Researcher: The target is a Tsi6 family immunity protein from Weeksellaceae.

Target sequence: MNYKEVTTQKEYKNLLNELSVESKNFADKYPQVSIYKSIYNQINDIKNAISNNIRLSENEIYERYSIGAIAIKNFDCDQEIFGRKLQDVFGGLFEYWDMPEK

Starting minibinder: SLELEIALLLKKYSVSEEKFAFATNNDIVLAETDDNGEAKPVKEYPLKDIKGVSHKEEGDEAHVKFTMKDGSSFTLIFDEDGKYELRQ

Predicted complex (target, then binder):
């Protein structure tokens, strides 16, 4: 996974903000494609968990978030930055609280 | 590549949660966070229309200038907090 590109909590939060913008744009442009709204809602749910200092266990992350699976199933993550960002946000959540702030 | 250079420059200087810029496969996106904390796009520039990028640091600011294939240009000026201001 491209965890190297997200090595700090600041970078992780920035990535969440980027994905929030992109997923909302996709959901608005393609309302018939339900995965975009699902991604948008999950990204915002992660943002809320972090801002409220909710430290999810590994099992809770897998149960709560499907964005990693959505990325693999629906995007060519070698070619599509959006899919790569989804993988990085999902993978990075497991390490978020161990990342340096900056 | 030009696209990689753009993405790296934006990642380096655009560090504000309030006003930030980033690259997608197809665009440079300028975004802002509203009063409810929701990040929203303000402006998009197609990467295919960009001819080049340059940057310089002046005092506490970073100036990232994009030259367009049509001869126009725009500059993102990032302050010490990493918030952009657009100069056209």
């Amino acid at each position: 996974m491209n965890y190297k590109e997200v090595t700090t909590q600041k970078e992780y939060k920035n990535l969440l903000n980027e994905l929030s913008v992109e997923s909302k744009n996709f959901a608005d442009k393609y309302p018939q494609v339900s995965i975009y709204k699902s991604i948008y809602n999950q990204i915002n749910d992660i943002k809320n968990a972090i801002s409220n200092n909710i430290r999810l266990s590994e099992n809770e992350i897998y149960e709560r978030y499907s964005i990693g699976a959505i990325a693999i199933k629906n995007f060519d993550c070698d070619q599509e930055i959006f899919g790569r960002k989804l993988q990085d946000v999902f993978g990075g959540l497991f390490e978020y609280w161990d990342m340096p702030e900056k | 590549s030009l696209e990689l250079e753009i993405a790296l420059l934006l990642k380096k200087y655009s560090v504000s949660e309030e006003k930030f810029a980033f690259a997608t496969n197809n665009d440079i996106v300028l975004a802002e966070t509203d009063d409810n904390g929701e990040a929203k796009p303000v402006k998009e520039y197609p990467l295919k229309d960009i001819k080049g990028v340059s940057h310089k640091e002046e005092g506490d600011e970073a100036h990232v200038k994009f030259t367009m294939k049509d001869g126009s240009s725009f500059t993102l000026i990032f302050d010490e907090d990493g918030k952009y201001e657009l100069r056209q």

Modeller: Every structure and every effect on binding here is a computational prediction, not a measurement.

Researcher: Binder E44, on the third strand, hydrogen-bonds to target N25. Would E44A compromise the binder's hold?

Modeller: Yes, severely, according to the prediction. The mutant has no reliable placement on the target. Alanine cannot form that hydrogen bond, which may help position the strand.

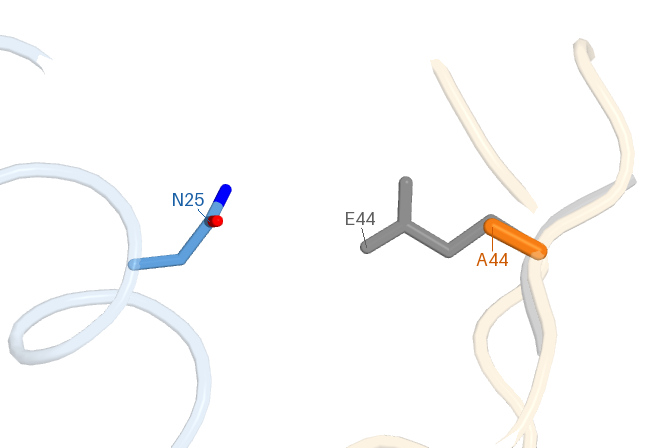
E44A beside target N25, with the old side chain gray, the new one orange and target residues blue. These views use one predicted model apiece and draw its polar contacts as dashes; the discussion ignores those that don't recur across predictions.

Researcher: Binder K11, in the first helix, has no consistent contact with the target. Is K11E likely to be harmful?

Modeller: Yes, it is predicted to weaken binding. The glutamate rests against target K4, but that evidently does not compensate. This position may prefer lysine's flexible, positively charged side chain.

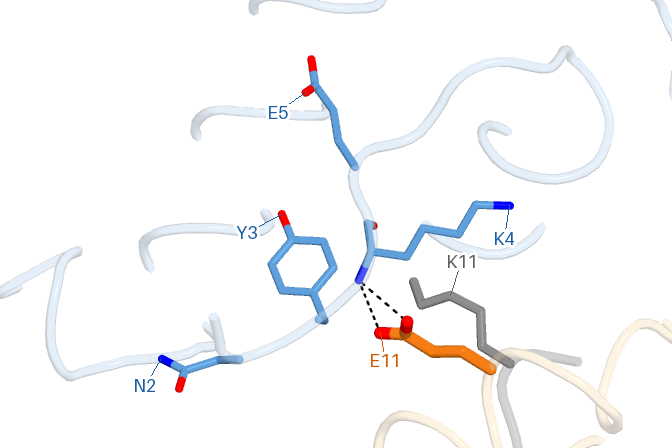
K11E with target N2, Y3, K4 and E5.

Researcher: Binder S14, in a loop, only grazes target N14. Does the S14V mutant bind less well?

Modeller: Yes, less well in the model, although its backbone now hydrogen-bonds to target N14. The contacts don't explain the loss; a branched, nonpolar residue may suit this loop poorly.

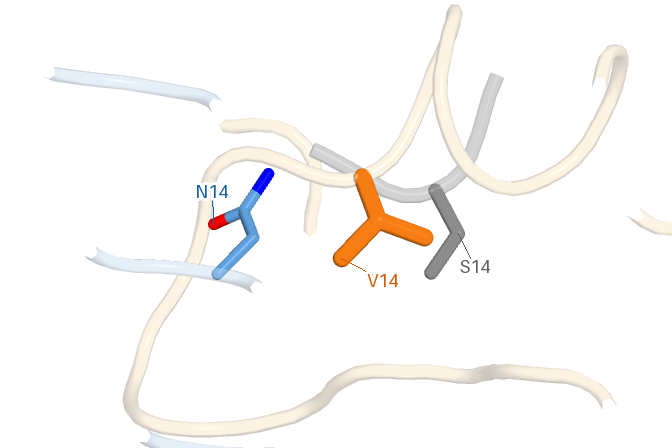
S14V with target N14.

Researcher: Binder F20, on the first strand, lies against target N17 and V21. Would F20I loosen the hold?

Modeller: Yes, it would probably loosen it greatly. No convincing complex emerges. Isoleucine is hydrophobic too, so the fit to this target helix seems to depend on phenylalanine's particular shape.

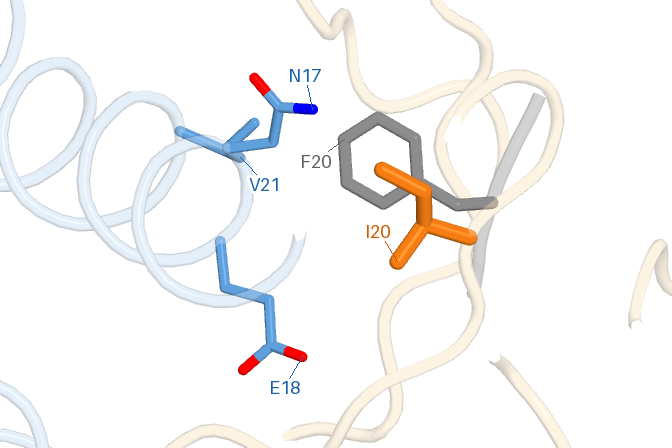
F20I with target N17, E18 and V21.

Researcher: On the same strand, binder F22 covers target E18, V21 and E22. Is F22Y likely to hurt binding?

Modeller: Yes, badly, by this prediction, and the binder's position becomes uncertain. Tyrosine adds only a hydroxyl, which suggests that this spot tolerates little extra length or polarity.

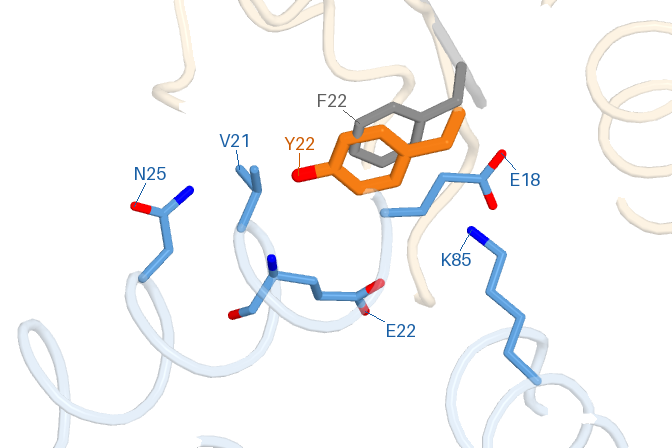
F22Y with target E18, V21, E22, N25 and K85.

Researcher: That phenylalanine touches glutamates as well as valine. Does F22R bind less well than the working design?

Modeller: Yes, far less well in the model, again without a dependable arrangement. Arginine could in principle pair with the glutamates, but this surface apparently wants a nonpolar ring over target V21 and their carbon chains.

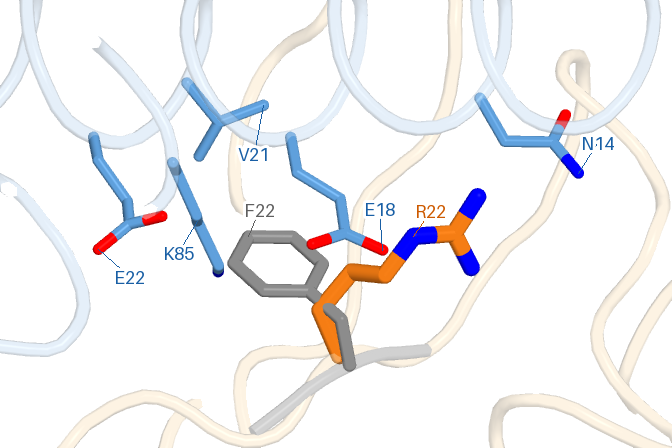
F22R laid onto the earlier design's pose, with target E18, V21, E22 and K85.

Researcher: Binder E38, on the third strand, hydrogen-bonds to target Y40. Would E38I compromise the hold?

Modeller: Yes, the predicted hold is much poorer, with no settled binding position. Isoleucine cannot accept a hydrogen bond from tyrosine, which may account for the loss.

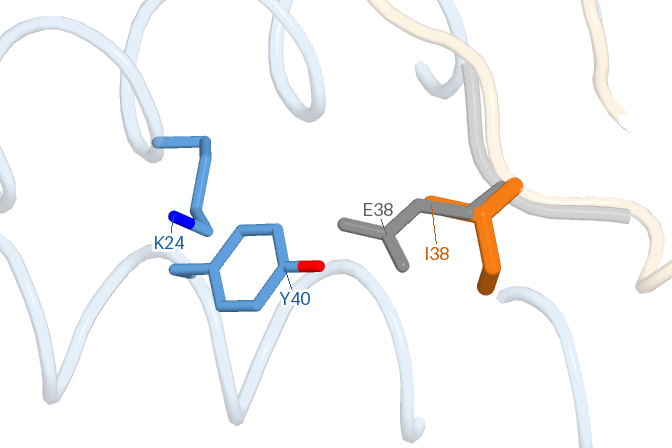
E38I laid onto the earlier design's pose, with target K24 and Y40.

Researcher: Back at binder F20, over target N17 and V21, is F20Y likely to be harmful?

Modeller: Yes, likely very harmful; the mutant cannot be placed with confidence. Taken with F20I, this suggests that neither hydrophobicity nor a ring is enough alone. The site seems to want both, without a polar tip.

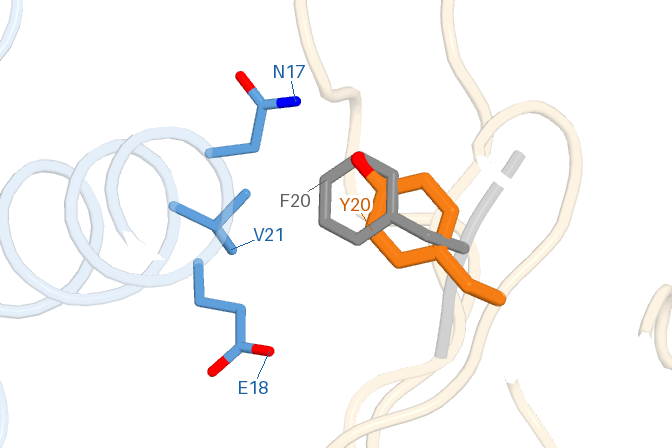
F20Y with target N17, E18 and V21.

Researcher: Binder E17, in a loop, just brushes target K13, N14 and N17. Does E17S bind less well?

Modeller: Yes, much less well by the computation, which yields no trustworthy complex. Such light contacts hardly explain that, though attraction between the glutamate and target K13 might contribute.

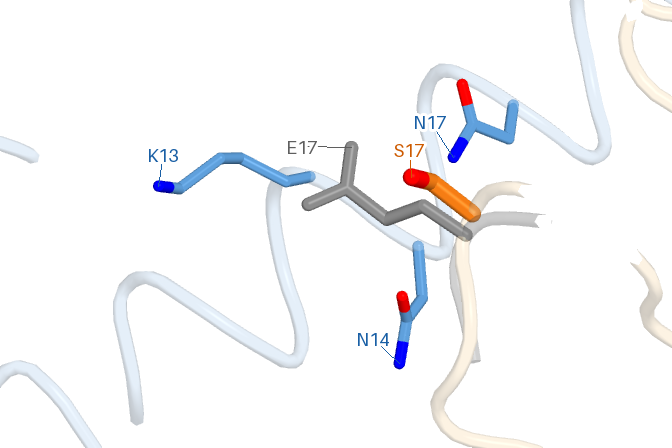
E17S with target K13, N14 and N17.

Researcher: Binder V15, in the same loop, hydrogen-bonds to target K10 through its backbone. Would V15G compromise the hold?

Modeller: Unlikely; the hold is predicted to tighten. Glycine makes only faint contact with target K10 and N14, so added contact isn't the reason. Removing valine's branched bulk may let the loop settle more easily. V15G enters the working design.

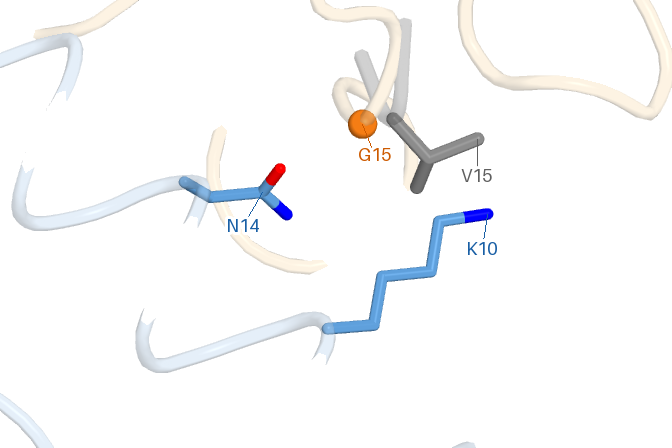
V15G with target K10 and N14.

Researcher: Binder N25, in the loop after the first strand, hydrogen-bonds to the backbone of target Q79 and I81 and leans on I81. Is N25D likely to be harmful?

Modeller: No, likely beneficial. The aspartate sits against target E80 and I81 and hydrogen-bonds to the backbone of I81 and F82. Those residues begin a helix, where exposed backbone NH groups welcome a negative charge, so it probably acts as a helix cap. N25D is carried forward alongside V15G.

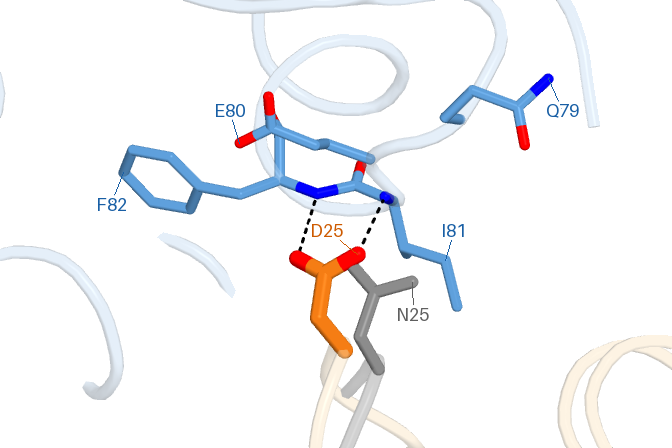
N25D with target Q79, E80, I81 and F82.

Researcher: Binder K48 is a loop residue with no lasting target contact. Does K48E bind less well than the working design?

Modeller: No, about as well in the prediction. Glutamate makes no lasting contact either, which is probably why reversing the charge matters so little. The working design keeps lysine.

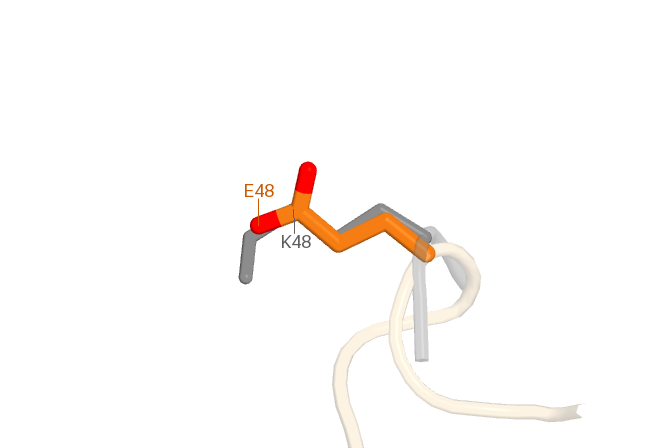
K48E, with no target residue close enough to be drawn.

Researcher: Binder K11 still has no regular partner on the target. Would K11H weaken the hold?

Modeller: Yes, it is expected to. Histidine merely skims target E11. It is shorter than lysine and mostly uncharged, so it may be a poorer match for that acidic neighbor.

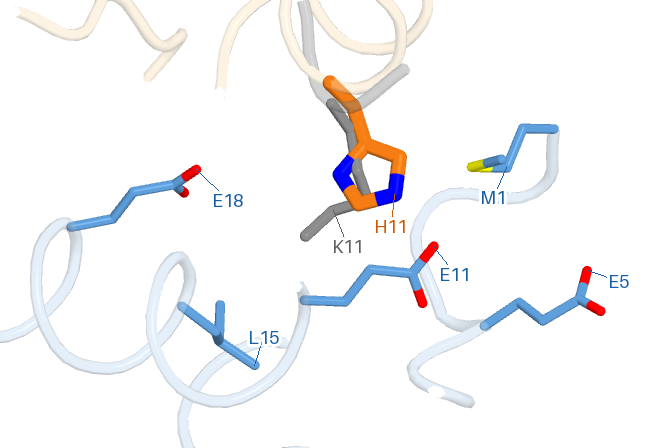
K11H with target M1, E5, E11, L15 and E18.

Researcher: Binder G15 lightly touches target K10 and N14. Is G15A likely to harm binding?

Modeller: No, likely neutral. Alanine keeps the same light contacts, so the earlier gain seems to come from smallness rather than from glycine's unusual flexibility. Glycine stays.

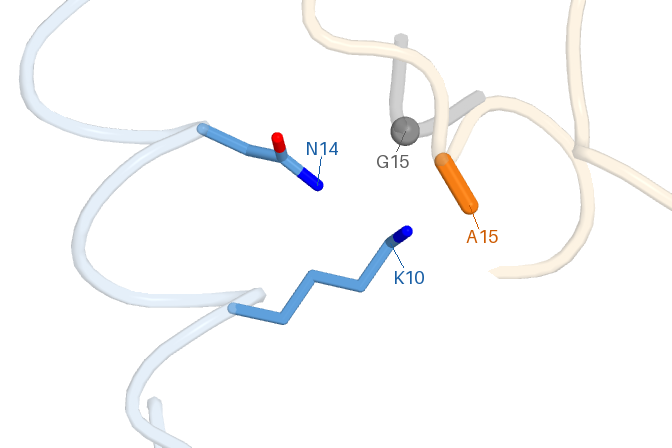
G15A with target K10 and N14.

Researcher: With binder K11 still lacking a steady contact, does K11R bind less well than the working design?

Modeller: Yes, less well in the model, even though arginine hydrogen-bonds to target Y3 and forms a salt bridge with target D88. The contacts don't explain this. Since glutamate, histidine and arginine all fall short, lysine's slender shape may matter as well as its charge.

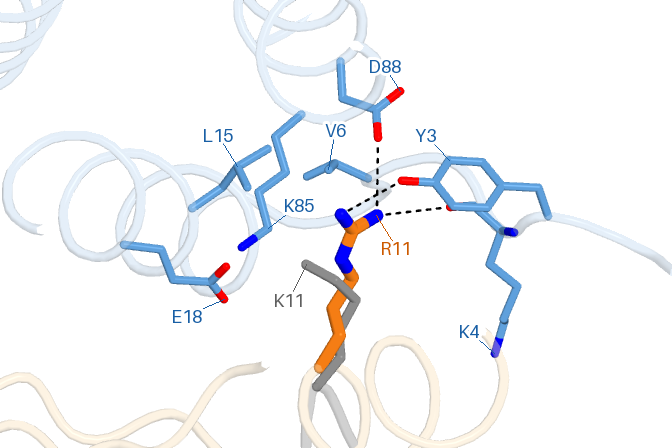
K11R with target Y3, K4, E18, K85 and D88.

Researcher: Binder A23, on the first strand, makes a backbone hydrogen bond to target K85. Would A23M compromise the hold?

Modeller: Unlikely; the hold would probably strengthen. Methionine retains that backbone bond. Elsewhere, binder S1 and E3 gain hydrogen bonds to target N2, and E3 also packs against it. The larger side chain may shift how the binder sits, though the link is unclear. A23M joins the working design.

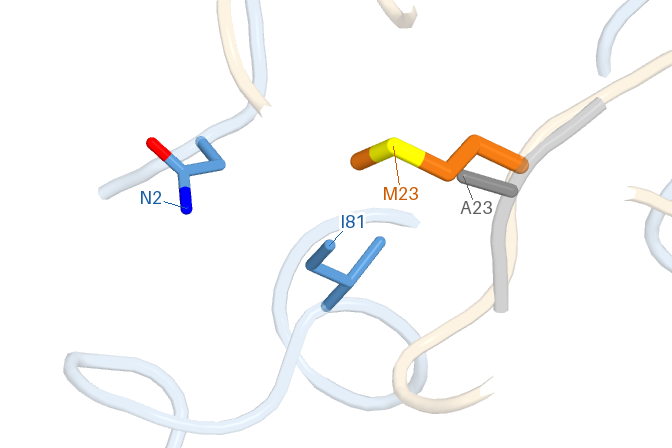
A23M with target N2 and I81.

Researcher: Binder E3, in the first helix, now hydrogen-bonds to target N2 and rests against it. Is E3T likely to be harmful?

Modeller: No, it is predicted to be about neutral. Threonine loses the packing but keeps a hydrogen bond to target N2, so a shorter polar residue seems sufficient. The working design retains glutamate.

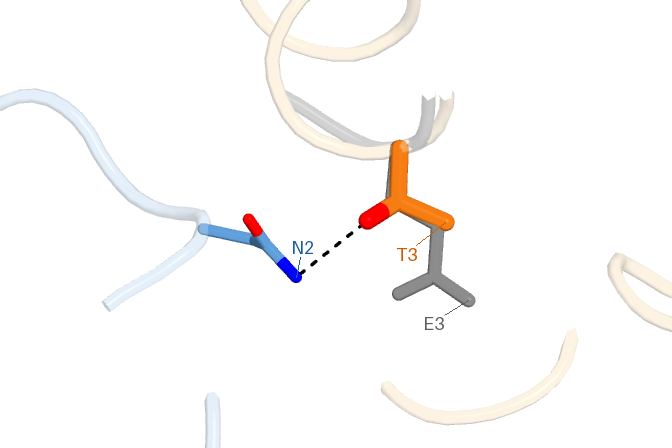
E3T with target N2.

Researcher: Which design is best overall?

Modeller: The one carrying V15G/A23M/N25D. It is predicted to bind far better than the starting design, with a confidently modelled interface.

Final sequence: SLELEIALLLKKYSGSEEKFAFMTDNDIVLAETDDNGEAKPVKEYPLKDIKGVSHKEEGDEAHVKFTMKDGSSFTLIFDEDGKYELRQ

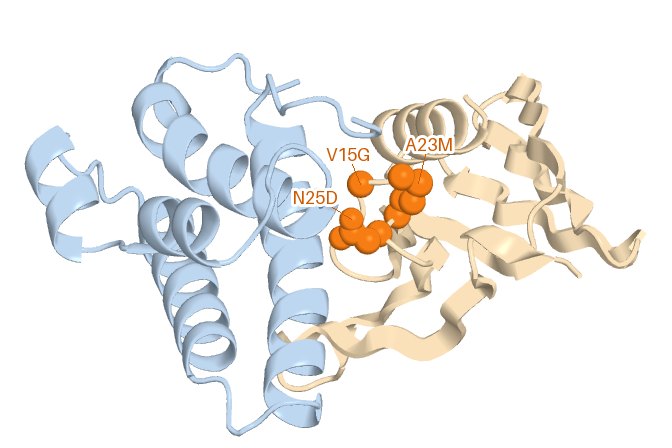
The whole final complex, with the target pale blue, the binder pale orange and side chains that differ from the start as orange spheres.

Researcher: What does this target want from a binder?

Modeller: The predictions favor phenylalanines at binder positions 20 and 22, covering the target helix around N17, E18, V21 and E22, with binder T24 and P41 packing alongside. They favor aspartate at binder 25, facing the backbone of target I81 and F82, methionine at 23, whose backbone bonds to target K85, and a small residue at 15, near target K10.

Toward the target's N-terminus, glutamate or threonine serves at binder 3, beside target N2. Lysine is preferred at binder 11, which in the final model hydrogen-bonds to the backbone of target K4 and E5 and forms a salt bridge with target E11.

The predictions argue against tyrosine at binder 20 or 22, isoleucine at 20, arginine at 22 and valine at 14 or 15. They also favor keeping binder E17, E38 and E44: replacing each was very costly in the starting design, although none is a steady contact in the final model.